# Reshaping a minibinder against a Rhodococcus VOC domain-containing protein

The target is a VOC domain-containing protein from Rhodococcus.

Target sequence: MGKRTNVIDHVTFIYRKENLDAAQAELSAALGITDWDGPTEFERFGIIQVQSVSAGVELLAPTGDHGFIADYLKEHGEGFFALIYGVENLDKAVRETRARGIEPVLDGDGSPLVIDSMVGGADGGLAHPTWAGKVTVYKEVPLQPVAGLNLYLGEIEAVGN

Starting binder: MARERRRRILDRDERQAEALEEGREQAFEILRQTIEADEAGDPEEFAFGVRMFHYQIAYERQKERR

Backbone model:
Amino acid sequence: MGKRTNVIDHVTFIYRKENLDAAQAELSAALGITDWDGPTEFERFGIIQVQSVSAGVELLAPTGDHGFIADYLKEHGEGFFALIYGVENLDKAVRETRARGIEPVLDGDGSPLVIDSMVGGADGGLAHPTWAGKVTVYKEVPLQPVAGLNLYLGEIEAVGN
Amino acid sequence: MARERRRRILDRDERQAEALEEGREQAFEILRQTIEADEAGDPEEFAFGVRMFHYQIAYERQKERR
């Protein structure tokens, strides 16, 4: 396995905690997904995550009432949160997207905001993702809203165990 | 050093939370929990905290444009 490039890498959905199991079951039935990881609860952060890296589906639910997931539910309801488009090289893809007139969300220093899901693992090993070693690169740049969509560019490398 | 790298991450994240127009309290709460995970020697929770912090920043900055 490797990087899914020039295709959608995954979509993220947000559900209320009490509906998460049902949503997972419906998506399993609708799409034939059998390889879910989780549910995993991150109690400090009030979040439950379930995902299938191979199927490109991630489900999130809040367990408390603060944070962006809880705020998103209050403002938008359950369902679609984001579409992550897979790219080979994130920096290059962001530069090309900007050249085409689409801006990324910017960091406080004016550079694109890079969300590196492997940051904590880099010092203790880059292979410490919460997805049981299913990914080794997971970097994203959120774009400003595009065509009414919450879009991210993602450099995401899946590996076998 | 791993400890110094984690300190630099937290310092940068703190400055980003301070710079938000809205959602500052929520961003600082995530940062606080991430610092606690670091102090507890919990690398998985630290990494997750950093990730959640940046999603919070992204969410708030996207709202500034909406």
């Amino acid at each position: 396995m490797g990087k899914r490039t020039n295709v959608i890498d995954h979509v993220t959905f947000i559900y209320r905690k009490e509906n998460l199991d049902a949503a997972q079951a419906e998506l399993s039935a609708a799409l034939g997904i059998t390889d879910w990881d989780g549910p995993t609860e991150f109690e400090r952060f009030g979040i439950i995550q379930v995902q299938s890296v191979s199927a490109g589906v991630e489900l999130l639910a809040p367990t408390g009432d603060h944070g962006f997931i809880a705020d998103y539910l209050k403002e938008h309801g359950e369902g679609f949160f984001a579409l992550i488009y897979g790219v080979e090289n994130l920096d290059k893809a962001v530069r090309e997207t900007r050249a085409r007139g689409i801006e990324p969300v910017l960091d406080g220093d004016g550079s694109p905001l890079v969300i590196d899901s492997m940051v904590g693992g880099a010092d203790g090993g880059l292979a410490h993702p919460t997805w049981a070693g299913k990914v080794t690169v997971y970097k994203e740049v959120p774009l400003q809203p595009v065509a009414g969509l919450n879009l991210y560019l993602g450099e995401i490398e899946a590996v076998g165990n | 050093m791993a400890r110094e790298r984690r300190r630099r991450i937290l310092d940068r994240d703190e400055r980003q939370a301070e710079a938000l127009e809205e959602g500052r309290e929520q961003a600082f709460e995530i940062l606080r929990q991430t610092i606690e995970a670091d102090e507890a020697g919990d690398p998985e929770e630290f990494a997750f905290g950093v990730r959640m912090f940046h999603y919070q920043i992204a969410y708030e900055r996207q709202k500034e444009r909406r």

All structures and binding outcomes here are computed predictions, and none has been measured in an assay.

## Helix 3 and the flanking helix 1

The first mutant makes two substitutions in the binder, E45K and R65K. E45 forms a salt bridge with target R44, while R65 has no steady partner. The mutant scores below the starting design, which remains the baseline. K65 reaches target Q144, but K45 only grazes target F45. Replacing an acid with a positive charge beside an arginine is the likely cost.

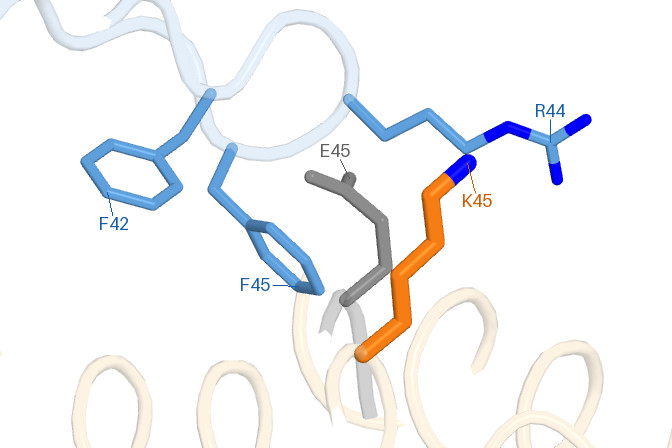
E45K beside target F42, R44 and F45, with the old side chain gray, the new one orange and target residues blue. Throughout, dashed lines are the polar contacts of just the one model drawn; the text follows the consensus of the predictions, so the two can differ.

F48D and A58K alter a ring resting on target F42, F45 and I47 and a methyl group against target P142. The pair is predicted to destabilize the complex severely, and the binder can no longer be placed reliably. Either substitution may force a charge into nonpolar surroundings.

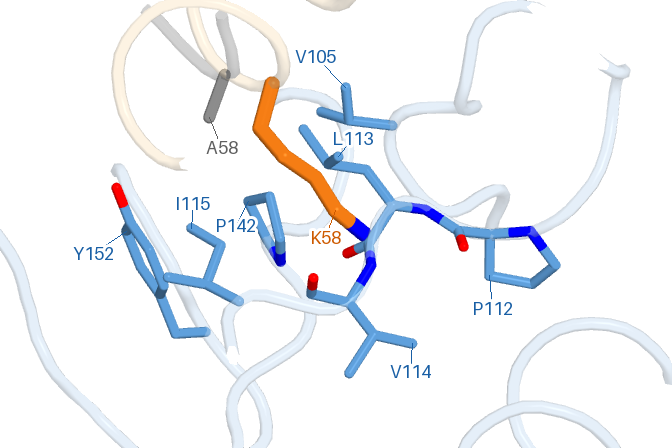
A58K overlaid on the baseline pose, near target V105, I115 and P142.

R12L and R51Q remove two arginines: R12 brushes target D107, and R51 lies against target S117 and W131. Predicted affinity is essentially unchanged, so neither is kept. L12 finds no lasting partner, while Q51 still meets target W131 and hydrogen bonds to target S117. Neither positive charge seems essential here.

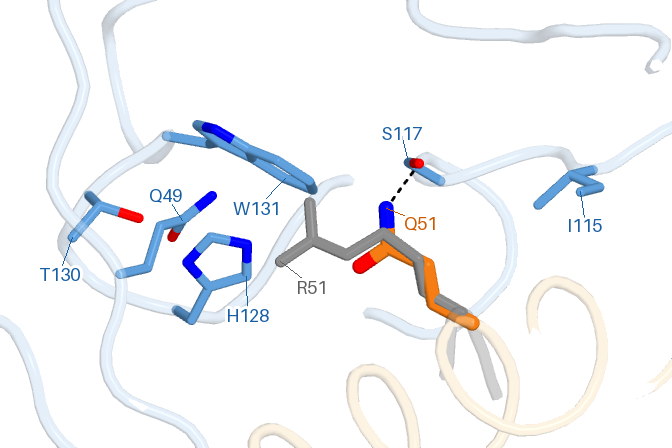
R51Q with target S117, H128 and W131.

Q16N shortens an amide side chain that hydrogen bonds to target D107. It scores level with the baseline and is set aside. N16 keeps that bond and adds one to the backbone of target G108, so an extra hydrogen bond need not mean a better design.

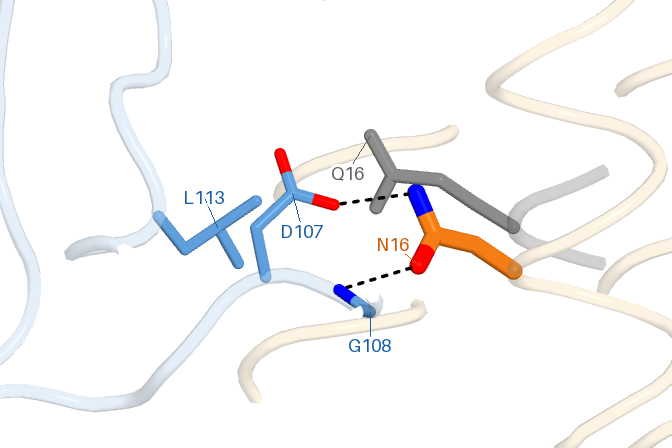
Q16N near target D107, G108 and L113.

## Helices 2 and 3 around target R44 and F68

In the mutant combining A37L and Y59V, the old alanine touches target R44, while the tyrosine contacts target F68 and D71 and hydrogen bonds to target E75. This design underperforms badly in silico, with no dependable bound arrangement. Valine lacks the tyrosine's reach and hydroxyl, and leucine may crowd the arginine, so either could be responsible.

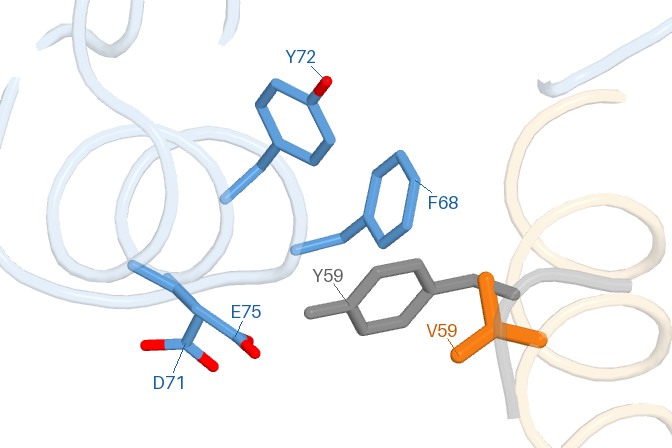
Y59V with target F68, D71, Y72 and E75.

A37S and A40L replace two alanines beside target R44, the first in contact and the second only skimming it. Together they are expected to reduce affinity sharply. The binder's placement is too uncertain for contacts to explain why, although this is another poor result involving a change to A37.

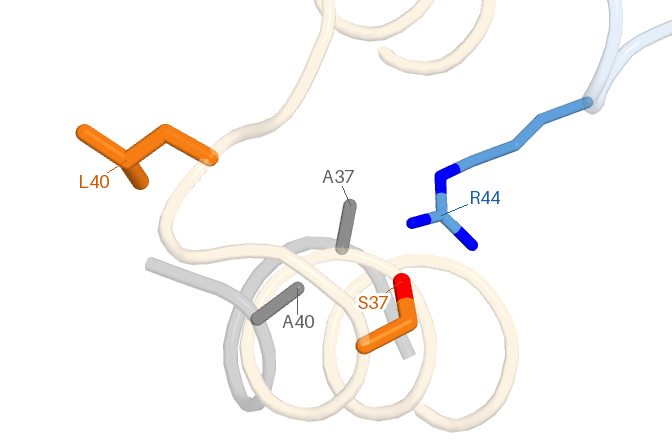
A40L and A37S overlaid on the baseline pose beside target R44.

Next come Y55D and K63R. Y55 nestles among target F68, I115 and Y152 and hydrogen bonds to target E140, while K63 pairs with target E75. The combination is expected to hurt. R63 bridges to target D71 as well as E75, and binder R51 pairs with target E140, but D55 retains only target F68. The lost aromatic packing probably outweighs the new salt bridges.

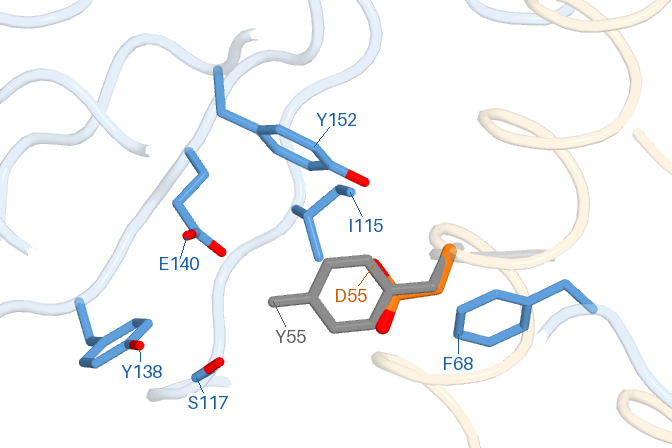
Y55D among target F68, I115, E140 and Y152.

A40E puts an acid where alanine hardly reaches target R44. The mutant scores about the same as the baseline, still the starting design. E40 forms a salt bridge with that arginine, but binder E45 loses its packing against it, so the two acids may be competing for one partner.

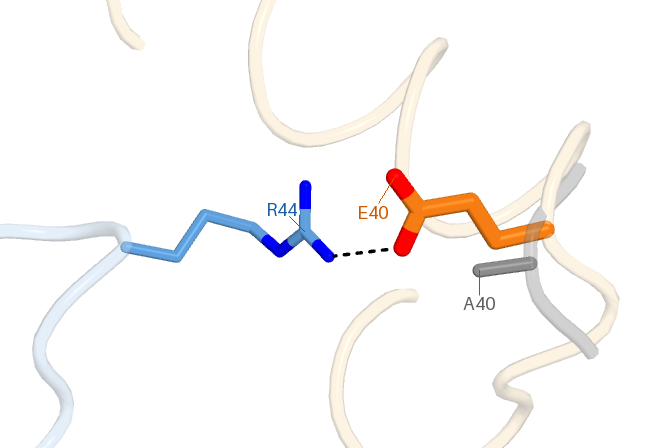
A40E next to target R44.

Q56Y replaces a glutamine that contacts target G67 and F68 and hydrogen bonds to the latter's backbone. This substitution is predicted to stabilize the complex, and the mutant becomes the baseline. Y56 gives up the hydrogen bond and lies against target F68. Binder Q26 shifts from target D71 onto target G67 and F68, and binder Q33 gains a bond to the backbone of target R44. Contact between aromatic rings plausibly drives the gain.

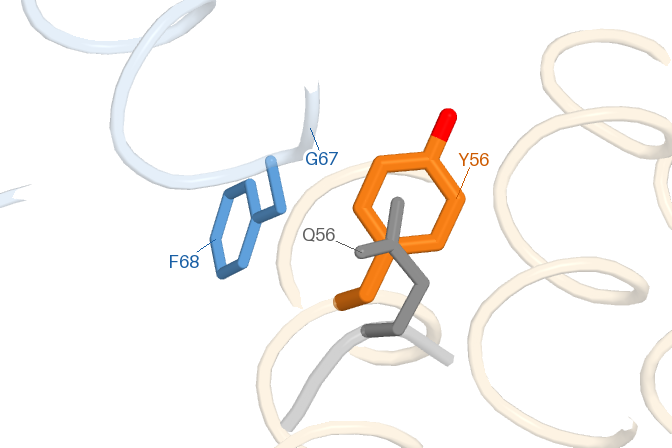
Q56Y beside target G67 and F68.

## Target S117 and the contacts of helices 1 and 2

A47S adds a hydroxyl to an alanine resting on target A127. No real change in affinity is expected, and the baseline stays. S47 hydrogen bonds to the backbone of target S117 instead, apparently an even trade of a nonpolar contact for a polar one.

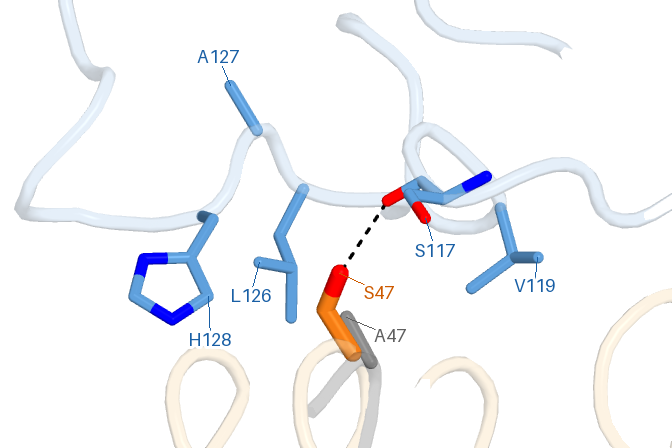
A47S near target S117, V119 and A127.

Q16N returns alongside Q33K. Q16 bonds to target D107, while Q33 lies across target R44 and F45 and bonds to the arginine's backbone. The mutant scores above the baseline, and both substitutions are carried forward. N16 again adds a bond to target G108, and K33 preserves the glutamine's contacts. Elsewhere, binder R5 reaches target V119 and G124. Since Q16N alone was neutral earlier, the lysine or the combination may be what matters, but the local contacts do not settle it.

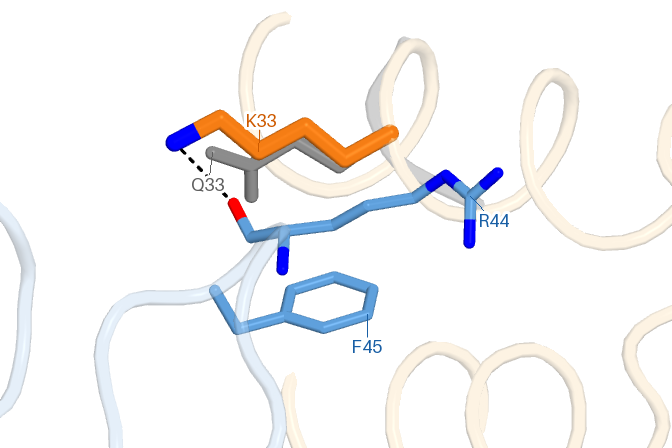
Q33K against target R44 and F45.

Q26M is paired with A47S. In this baseline, Q26 sits on target G67 and F68, and A47 just brushes target G120. The pair is expected to enhance affinity and joins the baseline. M26 keeps the same partners, S47 bonds to the backbone of target S117, and binder Y55 gains contact with target F81. Methionine may suit the phenylalanine surface better than an amide does, though it is never tested alone.

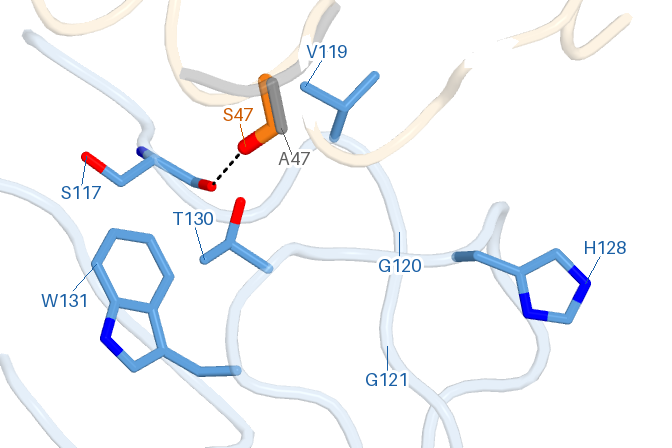
A47S with target S117, V119 and G120.

## The C-terminal half of helix 3 and its neighbors

A37Q and R61L change the alanine against target R44 and an arginine that leans on target V105 and bonds to the backbone of target L106. The mutant scores far below the baseline and yields no trustworthy pose. Leucine's side chain cannot supply that hydrogen bond, and glutamine may be too large for position 37.

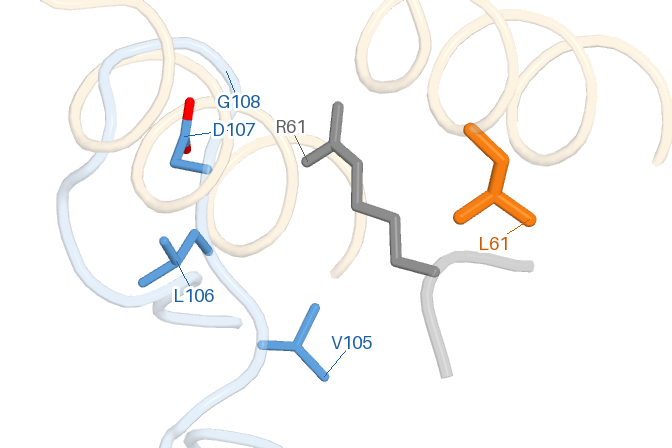
R61L overlaid on the baseline pose, near target V105 and L106.

H54L exchanges a histidine lying against target I115 for leucine. A large drop in affinity is predicted, and the bound geometry becomes uncertain. Leucine would seem a natural partner for isoleucine, so the contact alone does not explain this. The histidine's flat shape or polarity may matter.

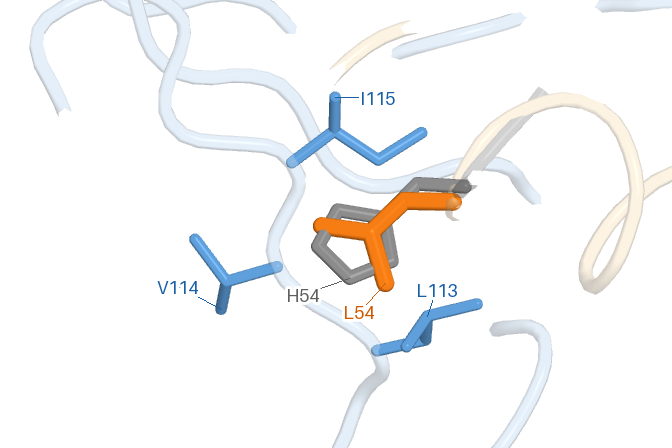
H54L beside target L113, V114 and I115.

I30M and Q62I affect separate patches. I30 touches target F45, while Q62 contacts target V105 and P145 and hydrogen bonds to target N150 and the backbone of target L143. The pair is expected to hurt greatly, and no convincing complex emerges. Isoleucine cannot reproduce the amide's bonds, although a poorly fitting M30 could also contribute.

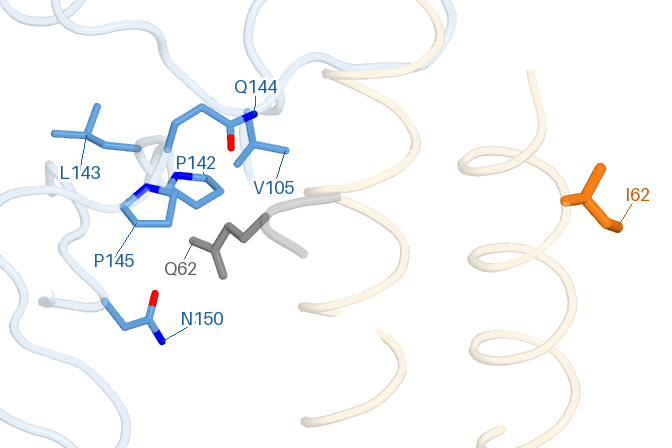
Q62I overlaid on the baseline pose, near target V105, L143, P145 and N150.

Q62I also appears with Y56A, which removes the ring lying on target F68. This mutant underperforms the baseline by a wide margin in silico. A56 still touches target F68, and I62 still meets target V105 and P145, but the amide's hydrogen bonds vanish. Binder R5 and E29 also lose target D116 and H66, respectively. Both the missing ring and the missing bonds probably count.

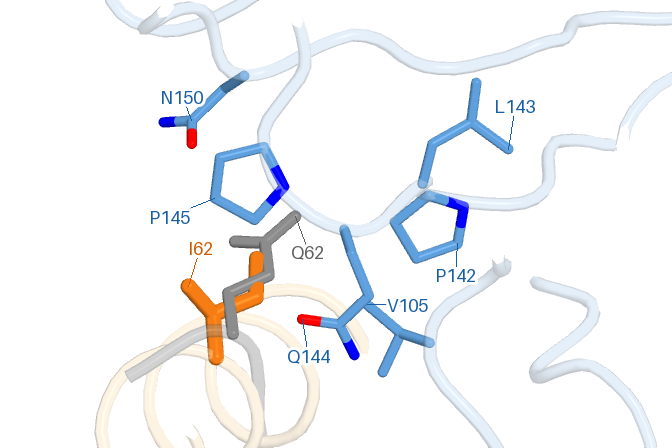
Q62I among target V105, L143, P145 and N150.

P43E alters a proline with no stable target contact, and the accompanying Y56Q restores glutamine in place of the tyrosine on target F68. The mutant is predicted to destabilize the complex and is dropped. E43 finds no partner. Q56 still touches target F68, but binder M26 loses that contact and binder Y55 loses its bond to target E140. This fits the earlier advantage of tyrosine, though removing the proline may also play a part.

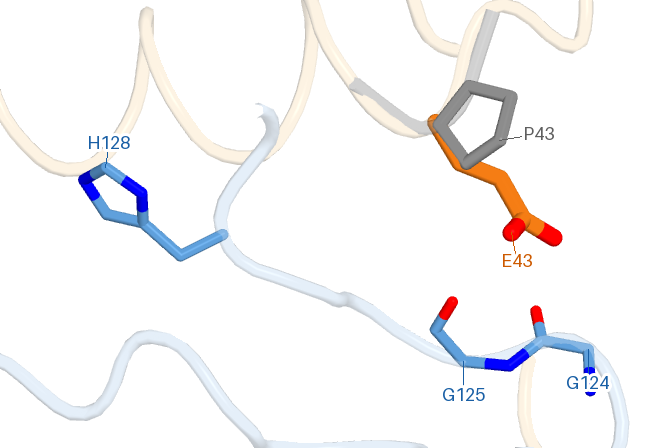
P43E near target G124, G125 and H128.

## The whole interface

The best design carries Q16N, Q26M, Q33K, A47S and Q56Y. It scores far above the start, and its interface is predicted with confidence.

Final binder: MARERRRRILDRDERNAEALEEGREMAFEILRKTIEADEAGDPEEFSFGVRMFHYYIAYERQKERR

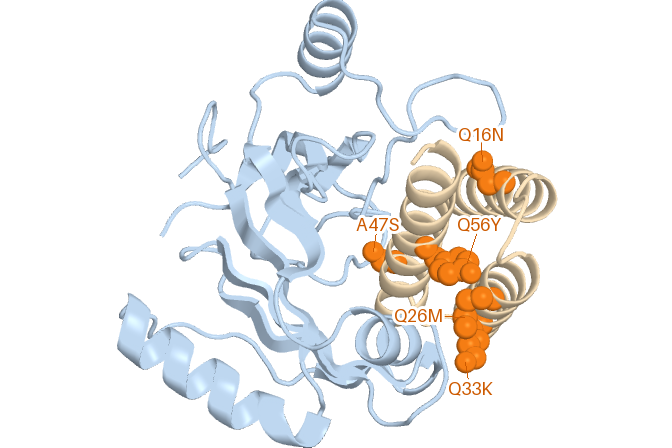
The final complex, with the target pale blue, the binder pale orange and side chains that differ from the start as orange spheres.

The predictions favor an aromatic face on binder helix 3: F48 against target F42, F45 and I47, Y55 between target I115 and Y152 with a bond to target E140, and Y56 and Y59 on target F68. Single substitutions support tyrosine over glutamine at 56 and histidine over leucine at 54, whereas the evidence for the other rings comes from paired changes.

Around that face, the favored binder keeps hydrogen-bonding side chains at 61 and 62, isoleucine at 30, and an acid at 45 and a small alanine at 37 beside target R44. N16 with K33, and M26 with S47, are expected to help as pairs.

The predictions argue against putting charges into the nonpolar contacts or swapping polar anchors for aliphatic residues. An added hydrogen bond or salt bridge alone, as at binder positions 16, 40 and 47, brings little predicted benefit.